# Swapping side chains on a minibinder for a DUF4251 protein

The target was a DUF4251 domain-containing protein from Flavobacteriaceae.

Target sequence: MRTVYFYLMLMLGLLSSCASTKSVNTDQIKNIVEKQYFNIESDIAQPSASVGMANLQNSGLLGIGNSASNINLIGNSNFLEVKGDSITSYLPYYGERYSNVGYGSDNGGIELEGDVKNYVVVWNDKKQHYTITFQAKSKNSNELFDARLVLYPNLKSYLTLSSPSRTSITYIGKVKEIYDKTSS

Starting binder: NHWKKVLDRMLRKIEKMLEKKPEDMTIEELDELRKEANDAWFFINFTIRYFSSKGKSKENKKIIKELKEERKIVDEILDDVLQVIEKKQQ

The predicted pose of the binder on its target:
Amino acid sequence: MRTVYFYLMLMLGLLSSCASTKSVNTDQIKNIVEKQYFNIESDIAQPSASVGMANLQNSGLLGIGNSASNINLIGNSNFLEVKGDSITSYLPYYGERYSNVGYGSDNGGIELEGDVKNYVVVWNDKKQHYTITFQAKSKNSNELFDARLVLYPNLKSYLTLSSPSRTSITYIGKVKEIYDKTSS
Amino acid sequence: NHWKKVLDRMLRKIEKMLEKKPEDMTIEELDELRKEANDAWFFINFTIRYFSSKGKSKENKKIIKELKEERKIVDEILDDVLQVIEKKQQ
Repeated sequence: MRTVYFYLMLMLGLLSSCASTKSVNTDQIKNIVEKQYFNIESDIAQPSASVGMANLQNSGLLGIGNSASNINLIGNSNFLEVKGDSITSYLPYYGERYSNVGYGSDNGGIELEGDVKNYVVVWNDKKQHYTITFQAKSKNSNELFDARLVLYPNLKSYLTLSSPSRTSITYIGKVKEIYDKTSS
Repeated sequence: NHWKKVLDRMLRKIEKMLEKKPEDMTIEELDELRKEANDAWFFINFTIRYFSSKGKSKENKKIIKELKEERKIVDEILDDVLQVIEKKQQ
């Protein structure tokens, strides 16, 4: 078979030409990322496609304005909060779990708590966004989540969480700075 | 080499989707591409951790280096796809 890496290298050249963007004001997002003291609230959850989620969409049980690929979170409390090295979250989960979990309900969220691991921040100057990657533990189990967080100058956020024990999910929303009146 | 066949399958699926330029994709198509690329990115990370835990052999270090190079390509795809999504939603 042809090497898939050769085709990806060729396609990478094509993607580079279409990815050009104009400079925007980045002062606010830079301050938020450098302070590392922020909150994310999401409006949309996008679970991975699965047989179970496709069946649920075809049944109509997701409710009005929702689909298996795009679930409206407005009106449902959710957050991911980073304060230095500490993380907490409650993010409603939609998707399939590969093993029976001993904690949480079927409607239980992804509740992270503790210190982040391998927290890496990369600014993409050509595309004008931050990519932040890390691992964090579940509050109530031994589940370890990998996270990929993309932040834009307009404060839009894309947060993808993955774990070997369940299908991945992306949350789309906004980031805001947490202000601490005793520190600047 | 079961992991290599799985990764090759993921990357071929992404490559096939990229036969269409991202600028010509619908938001739904871009979201599908982004989900597939994210899955590959996480699979690469899980695989890197697996080989990192198996020891410091020359073979494991070579595999990890190749996986990091592939992850960089997938990172660029993810960044490009998100940029096109953002442009279309302005």

All structures and binding changes here were predicted by computer, and none was measured.

1. E76Q, D80S and E86D changed the binder's third helix. E76 had touched the target's L12, D80 had paired with its K127, and E86 had bonded to its K156 and Y158. Predicted affinity fell far below that of the starting design, which remained the incumbent. No reliable pose emerged, so lost salt bridges are only a possible explanation.

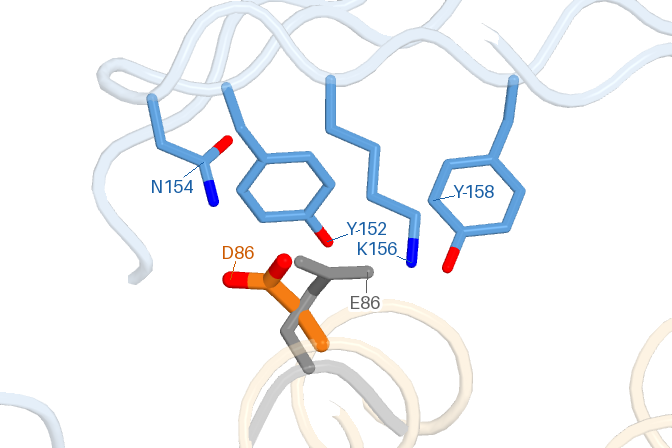
E86D, with the variant overlaid on the earlier pose, near the target's Y152, K156 and Y158 (old side chain gray, new orange, target blue). Here and below, any dashes link polar atoms that lie close in one sampled model; the description keeps to bonds found in a majority of the models.

2. Next came L11V, W41Y, E86Y and K87L. L11 had touched the target's L8, W41 on helix two its T133 and R148, and E86 its Y152, K156 and Y158; K87 had no lasting contact. The candidate was a better predicted binder and became the incumbent. Y41 kept the target's R148, Y86 lay against its Y152 and N154, and the binder's Q83 gained hydrogen bonds to its K127 backbone and Y152. An aromatic ring may suit this tyrosine-rich patch, though no swap was tested alone.

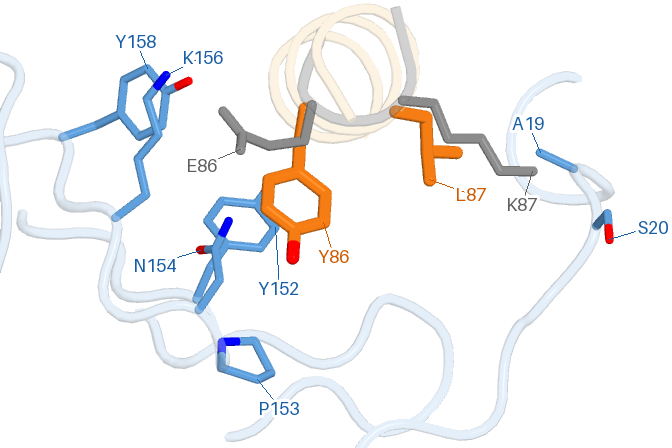
E86Y and K87L, with target residues including Y152, N154 and K156.

3. This candidate combined E15L, F42Y and Q89L. F42, on helix two, had rested on the target's D146, A147, R148, T160 and S162. Q89 had hydrogen-bonded to the target's K156, while E15 had no steady partner. The interface was predicted to bind worse. The binder docked differently, with Y42 against the target's V51, G52, L56 and Y94. Perhaps the original site had no room for a hydroxyl.

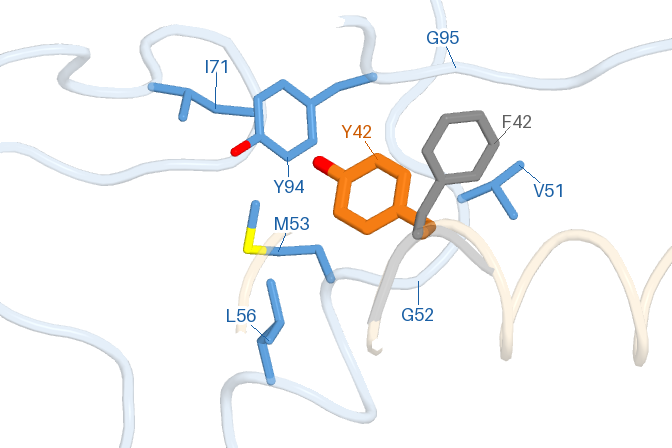
F42Y, with the old binder overlaid on the new pose, near the target's V51, G52, L56 and Y94.

4. F42R came with I77T, Q83R and I85L. F42 had covered the target's strands around A147, Q83 had bonded to its K127 and Y152, I85 had grazed its Y158, and I77 had no regular contact. The predicted grip was far looser, with no dependable pose. The new arginines may have been unwelcome near the target's positive R148 and K127.

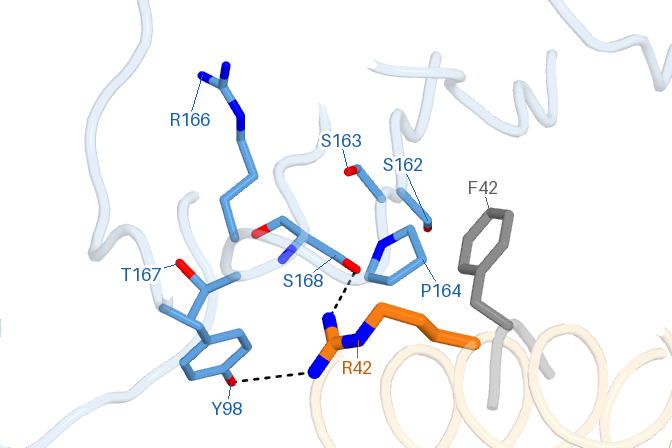
F42R near the target's S162, S163, P164 and R166.

5. The swaps were D8E, F46K, R49H and L82N. D8 and R49 had formed salt bridges with the target's R2 and D146, respectively. F46 had covered its D146 and S162 to P164, and L82 its V150, Y152 and Y158. Predicted affinity declined. The pose shifted, those bridges vanished, K46 only brushed the target's P164, and N82 merely made a backbone hydrogen bond to its Y152. Losing both charge pairing and hydrophobic packing probably hurt.

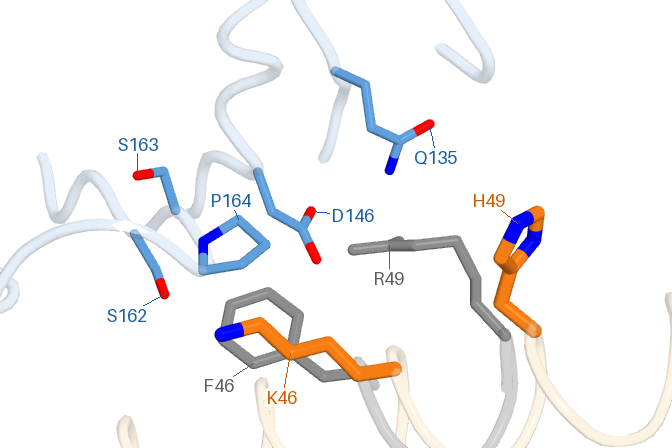
F46K and R49H beside the target's D146, S162 and P164.

6. Among the residues changed by E23L, D31H and I73M, only D31 on helix two had a steady contact, a hydrogen bond to the target's Q46. The candidate was a worse predicted binder. It sat in a different pose, with none of the new side chains engaged. Beyond that lost bond, the contacts explain little.

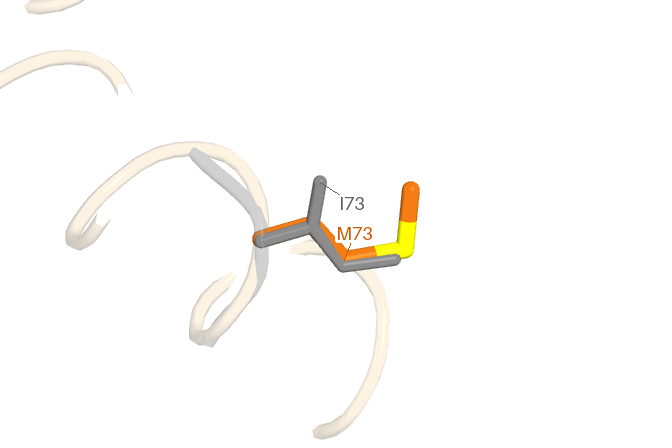
I73M, with the old binder overlaid on the new pose and no target residue close enough to draw.

7. E70Q, L82Y and Q90T followed. E70 had paired with the target's R2, L82 had nestled among its V150, Y152 and Y158, and Q90 had skimmed its N154. The interface was predicted to bind far worse, and no pose could be trusted. Tyrosine may have been too bulky for the leucine's site, though a charged partner was also removed.

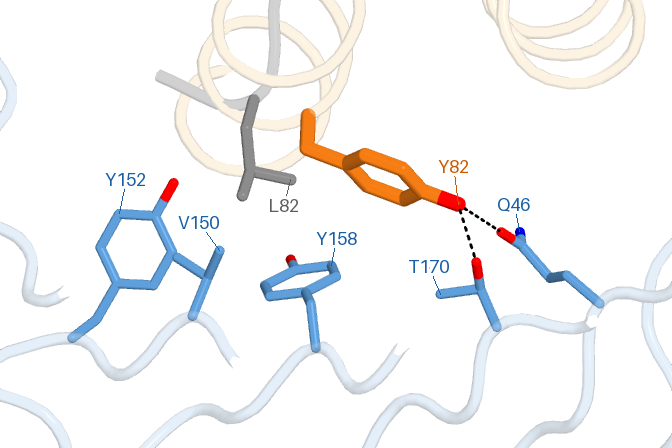
L82Y near the target's V150, Y152 and Y158.

8. This candidate carried D8N, E15I, E36D and L78F. D8 had paired with the target's R2 and L78, on helix three, had leaned on its R148; the others had no lasting partners. The predicted grip was about as tight as before, so the incumbent stayed. F78 reached the target's R148 and V150, and I15 its F6, but N8 disengaged and the binder's D79 switched its salt bridge from target R148 to K127. Gains and losses may have cancelled.

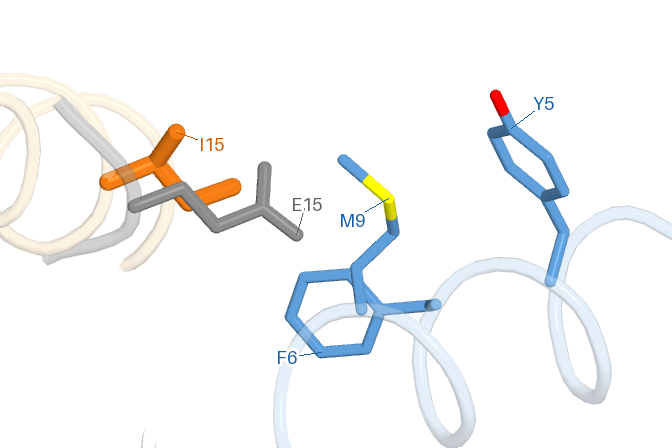
E15I beside the target's Y5, F6 and M9.

9. K4P, D39I and E76Y altered one position in each helix. D39 had hydrogen-bonded to the target's S48 and S168, E76 had paired with its K127, and K4 had no steady contact. Predicted affinity dropped. In a different pose, I39 met the target's G52 and Y76 its Y103. Isoleucine cannot bond to serine hydroxyls through its side chain, and proline can disrupt a helix, so either may have contributed.

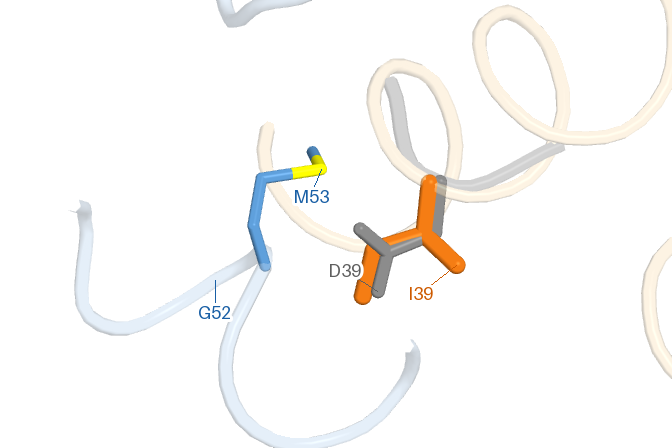
D39I, with the old binder overlaid on the new pose, near the target's G52 and M53.

10. R34M, N38H and D39N all lay on helix two. R34 had hydrogen-bonded to the target's Q46 and T170, N38 to its T160, and D39 to its S48 and S168. This was a better predicted binder and became the incumbent. The pose shifted: H38 kept the bond to target T160, M34 let go, and N39 only grazed the serines. The binder's N45 gained a hydrogen bond to the target's D146, and Y86 gained one to its N154 while reaching its K156. The benefit may have come from reseating the helices.

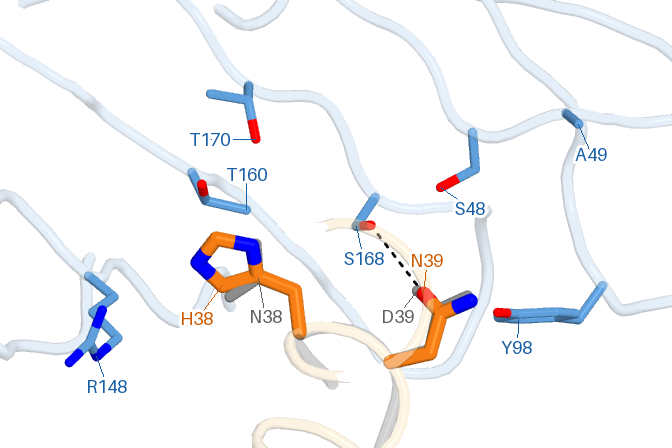
N38H and D39N near the target's S48, T160 and S168.

11. The next swaps were D8N, F46N, K62R and L82Y. F46 had lain across the target's S162 to P164, and L82 against its V150, Y152 and Y158; D8 and K62 had no regular partners. The interface was predicted to bind far worse. N46 made only glancing contact, Y82 still packed on the target's V150 and Y158, and the binder's N45 and Q83 lost their earlier hydrogen bonds. L82Y had now appeared in two steep declines, suggesting crowding.

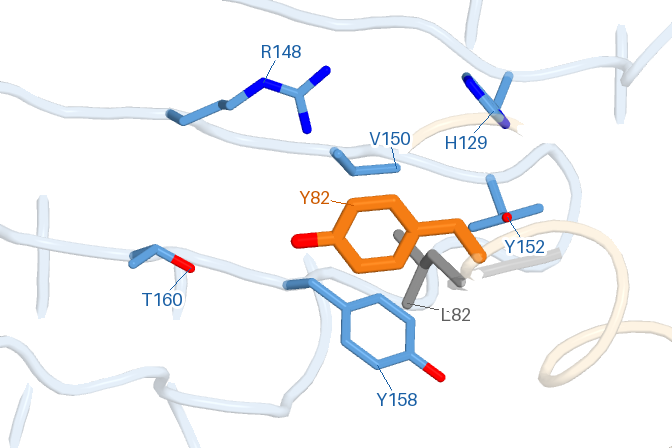
L82Y among the target's V150, Y152 and Y158.

12. P22R, Y86A and L87M replaced two residues without steady contacts, along with the tyrosine that had touched the target's Y152, N154 and K156. The predicted grip was much looser. A86 reached nothing, the pose shifted, and the binder's D80 and Q83 lost their bonds to the target's K127. Alanine was probably too small to support this end of helix three.

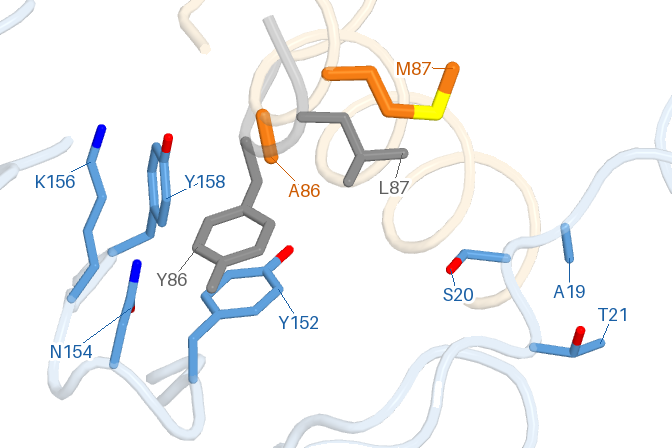
Y86A and L87M, with the target's Y152, N154 and K156.

13. K35M, N39W, I85R and Y86M came together. K35 had hydrogen-bonded to the target's P47 backbone, N39 had brushed its S48 and S168, and Y86 had occupied the patch around its Y152; I85 had no lasting contact. Predicted affinity fell steeply. With no credible pose the cause is unclear, although methionine cannot make lysine's bond and tryptophan may have crowded the serines.

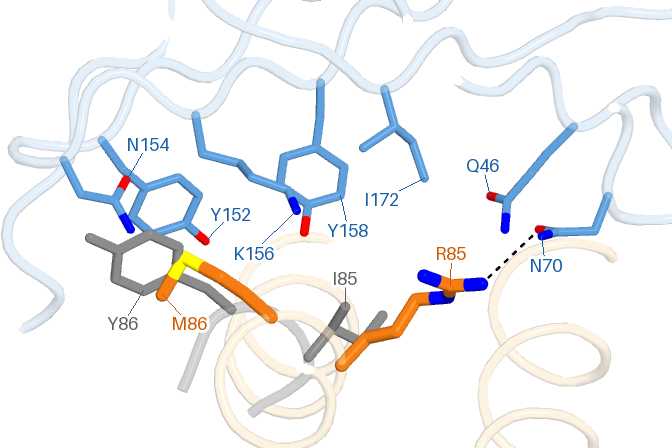
Y86M and I85R near the target's Y152, K156 and Y158.

14. This candidate had K5R, D31I, F46N and Q83Y. D31 had grazed the target's Q46, F46 had covered its S162 to P164, and Q83 had bonded to its K127 and Y152; K5 had no steady partner. Predicted binding was essentially unchanged, and the incumbent stayed. In a shifted pose, I31 packed on the target's Q46 and Y83 on its K127, perhaps offsetting N46's faint contact. That F46N was tolerated here added to the suspicion of L82Y in candidate 11.

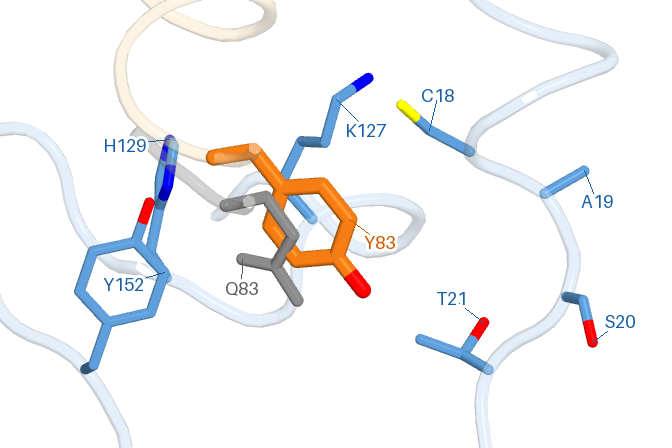
Q83Y beside the target's K127, H129 and Y152.

15. L18T, Y41W, L78E and D80E were next. Y41 and L78 had both rested on the target's R148, D80 had paired with its K127, and L18 had no regular contact. The interface was predicted to bind far worse. W41 spread onto the target's T133 and D146, E78 formed a salt bridge with its R148, and E80 kept the one with its K127. Yet the pose shifted, pulling the binder's H38 and F42 off target T160 and breaking N45's bond. The new contacts apparently could not make up for that displacement.

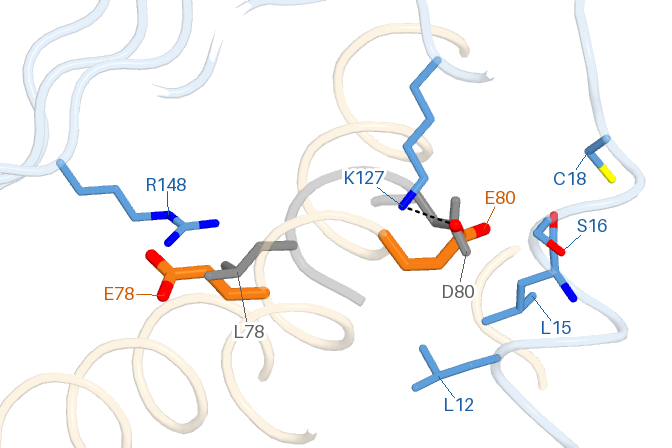
D80E and L78E near the target's K127 and R148.

16. P22M, F46Q and Y86M followed. F46 had touched the target's S162 to P164, Y86 its Y152, N154 and K156, and P22 nothing consistently. The predicted grip was about the same, leaving the incumbent in place. The pose shifted and the binder's N45 and Q83 lost hydrogen bonds, but Q46 retained the target's P164 and M86 its Y152 and K156. Methionine's long side chain seemed able to stand in for the ring, so Y86M alone probably did not explain candidate 13.

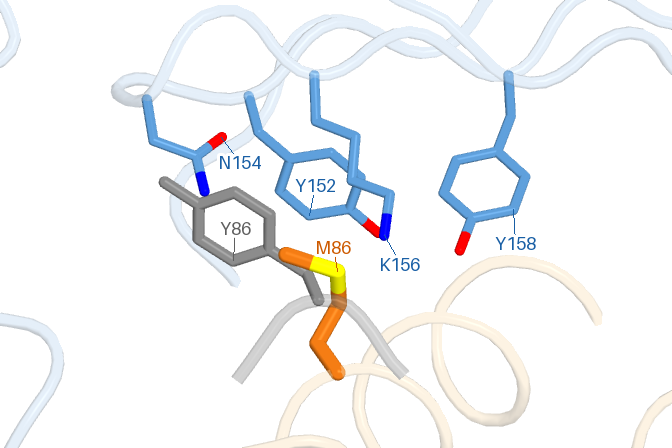
Y86M beside the target's Y152, N154, K156 and Y158.

17. The swaps were V11S, F42Q, F46Y and E66S. F42 had spanned the target's D146 to R148, T160 and S162, and F46 its S162 to P164; the others had no lasting partners. Predicted affinity declined sharply. In a shifted pose, Q42 touched only the target's S162 and S163, bonding to the latter's backbone, and Y46 disengaged. Glutamine probably could not replace the broad, nonpolar face of F42.

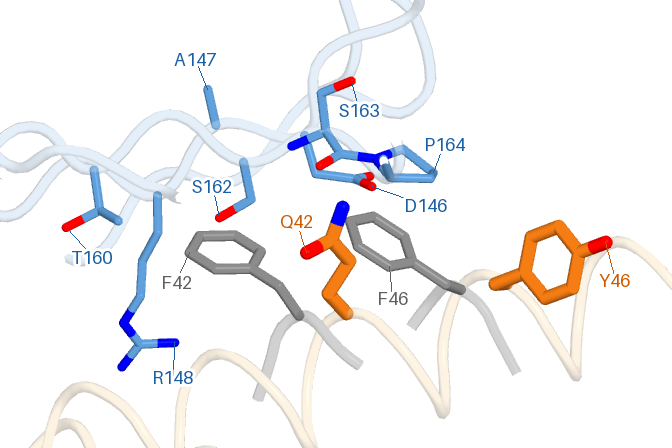
F42Q and F46Y near the target's D146, T160, S162 and P164.

18. This candidate combined E23T, L78V, Q83E and Y86I. L78 had leaned on the target's R148, Q83 had bonded to its K127 and Y152, and Y86 had touched its Y152, N154 and K156; E23 had no steady contact. It was a far worse predicted binder. The pose shifted, and although V78 stayed on the target's R148, E83 only brushed its K127 and I86 kept just its Y152. Glutamate cannot donate a hydrogen bond as glutamine does, and isoleucine may have lacked reach.

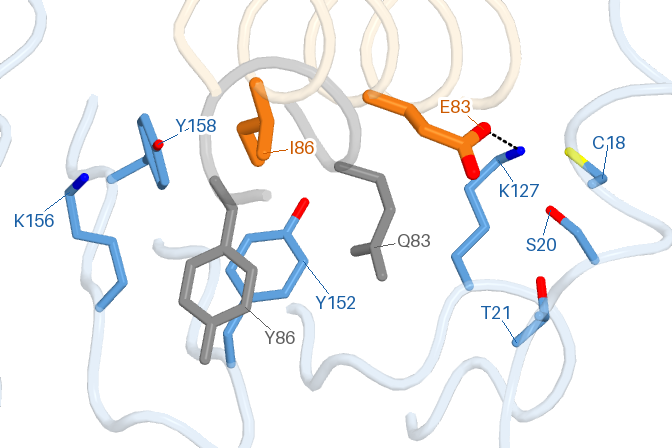
Y86I and Q83E near the target's K127, Y152 and K156.

The best design was candidate 10, carrying L11V, R34M, N38H, D39N, W41Y, E86Y and K87L. Its modelled interface was confident, and it was predicted to bind far better than the start.

Final binder: NHWKKVLDRMVRKIEKMLEKKPEDMTIEELDELMKEAHNAYFFINFTIRYFSSKGKSKENKKIIKELKEERKIVDEILDDVLQVIYLKQQ

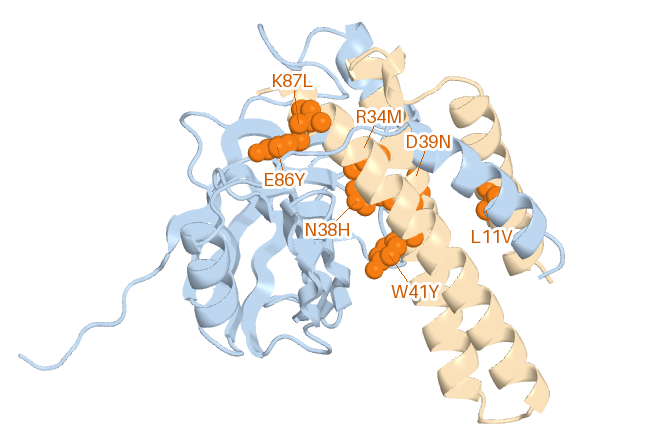
The final complex, with the target pale blue, the binder pale orange and side chains that differ from the start as orange spheres.

For this target, the predictions favor two helices laid across its strands, with hydrophobic anchors among polar partners. On the binder's second helix, they favor phenylalanine at 42, over the target's D146 to R148, T160 and S162; every candidate replacing it declined. Around it, K35 bonded to the target's P47 backbone, H38 to its T160, and N45 and R49 to its D146, while Y41 rested on its R148. Binder position 46 was more forgiving, accommodating asparagine or glutamine in some combinations.

On the third helix, they favor leucine at 82, against the target's V150, Y152 and Y158, and a far-reaching side chain at 86, such as tyrosine or methionine. The binder's D75 and D79 paired with the target's R148, and D80 with its K127. Leucine or phenylalanine suited binder position 78, and glutamine or tyrosine suited 83.

The predictions argue against short side chains at binder position 86, tyrosine or asparagine at 82, charges at 83, and bulky hydrophobic residues at 39. Since swaps always came in groups, each preference remains an inference.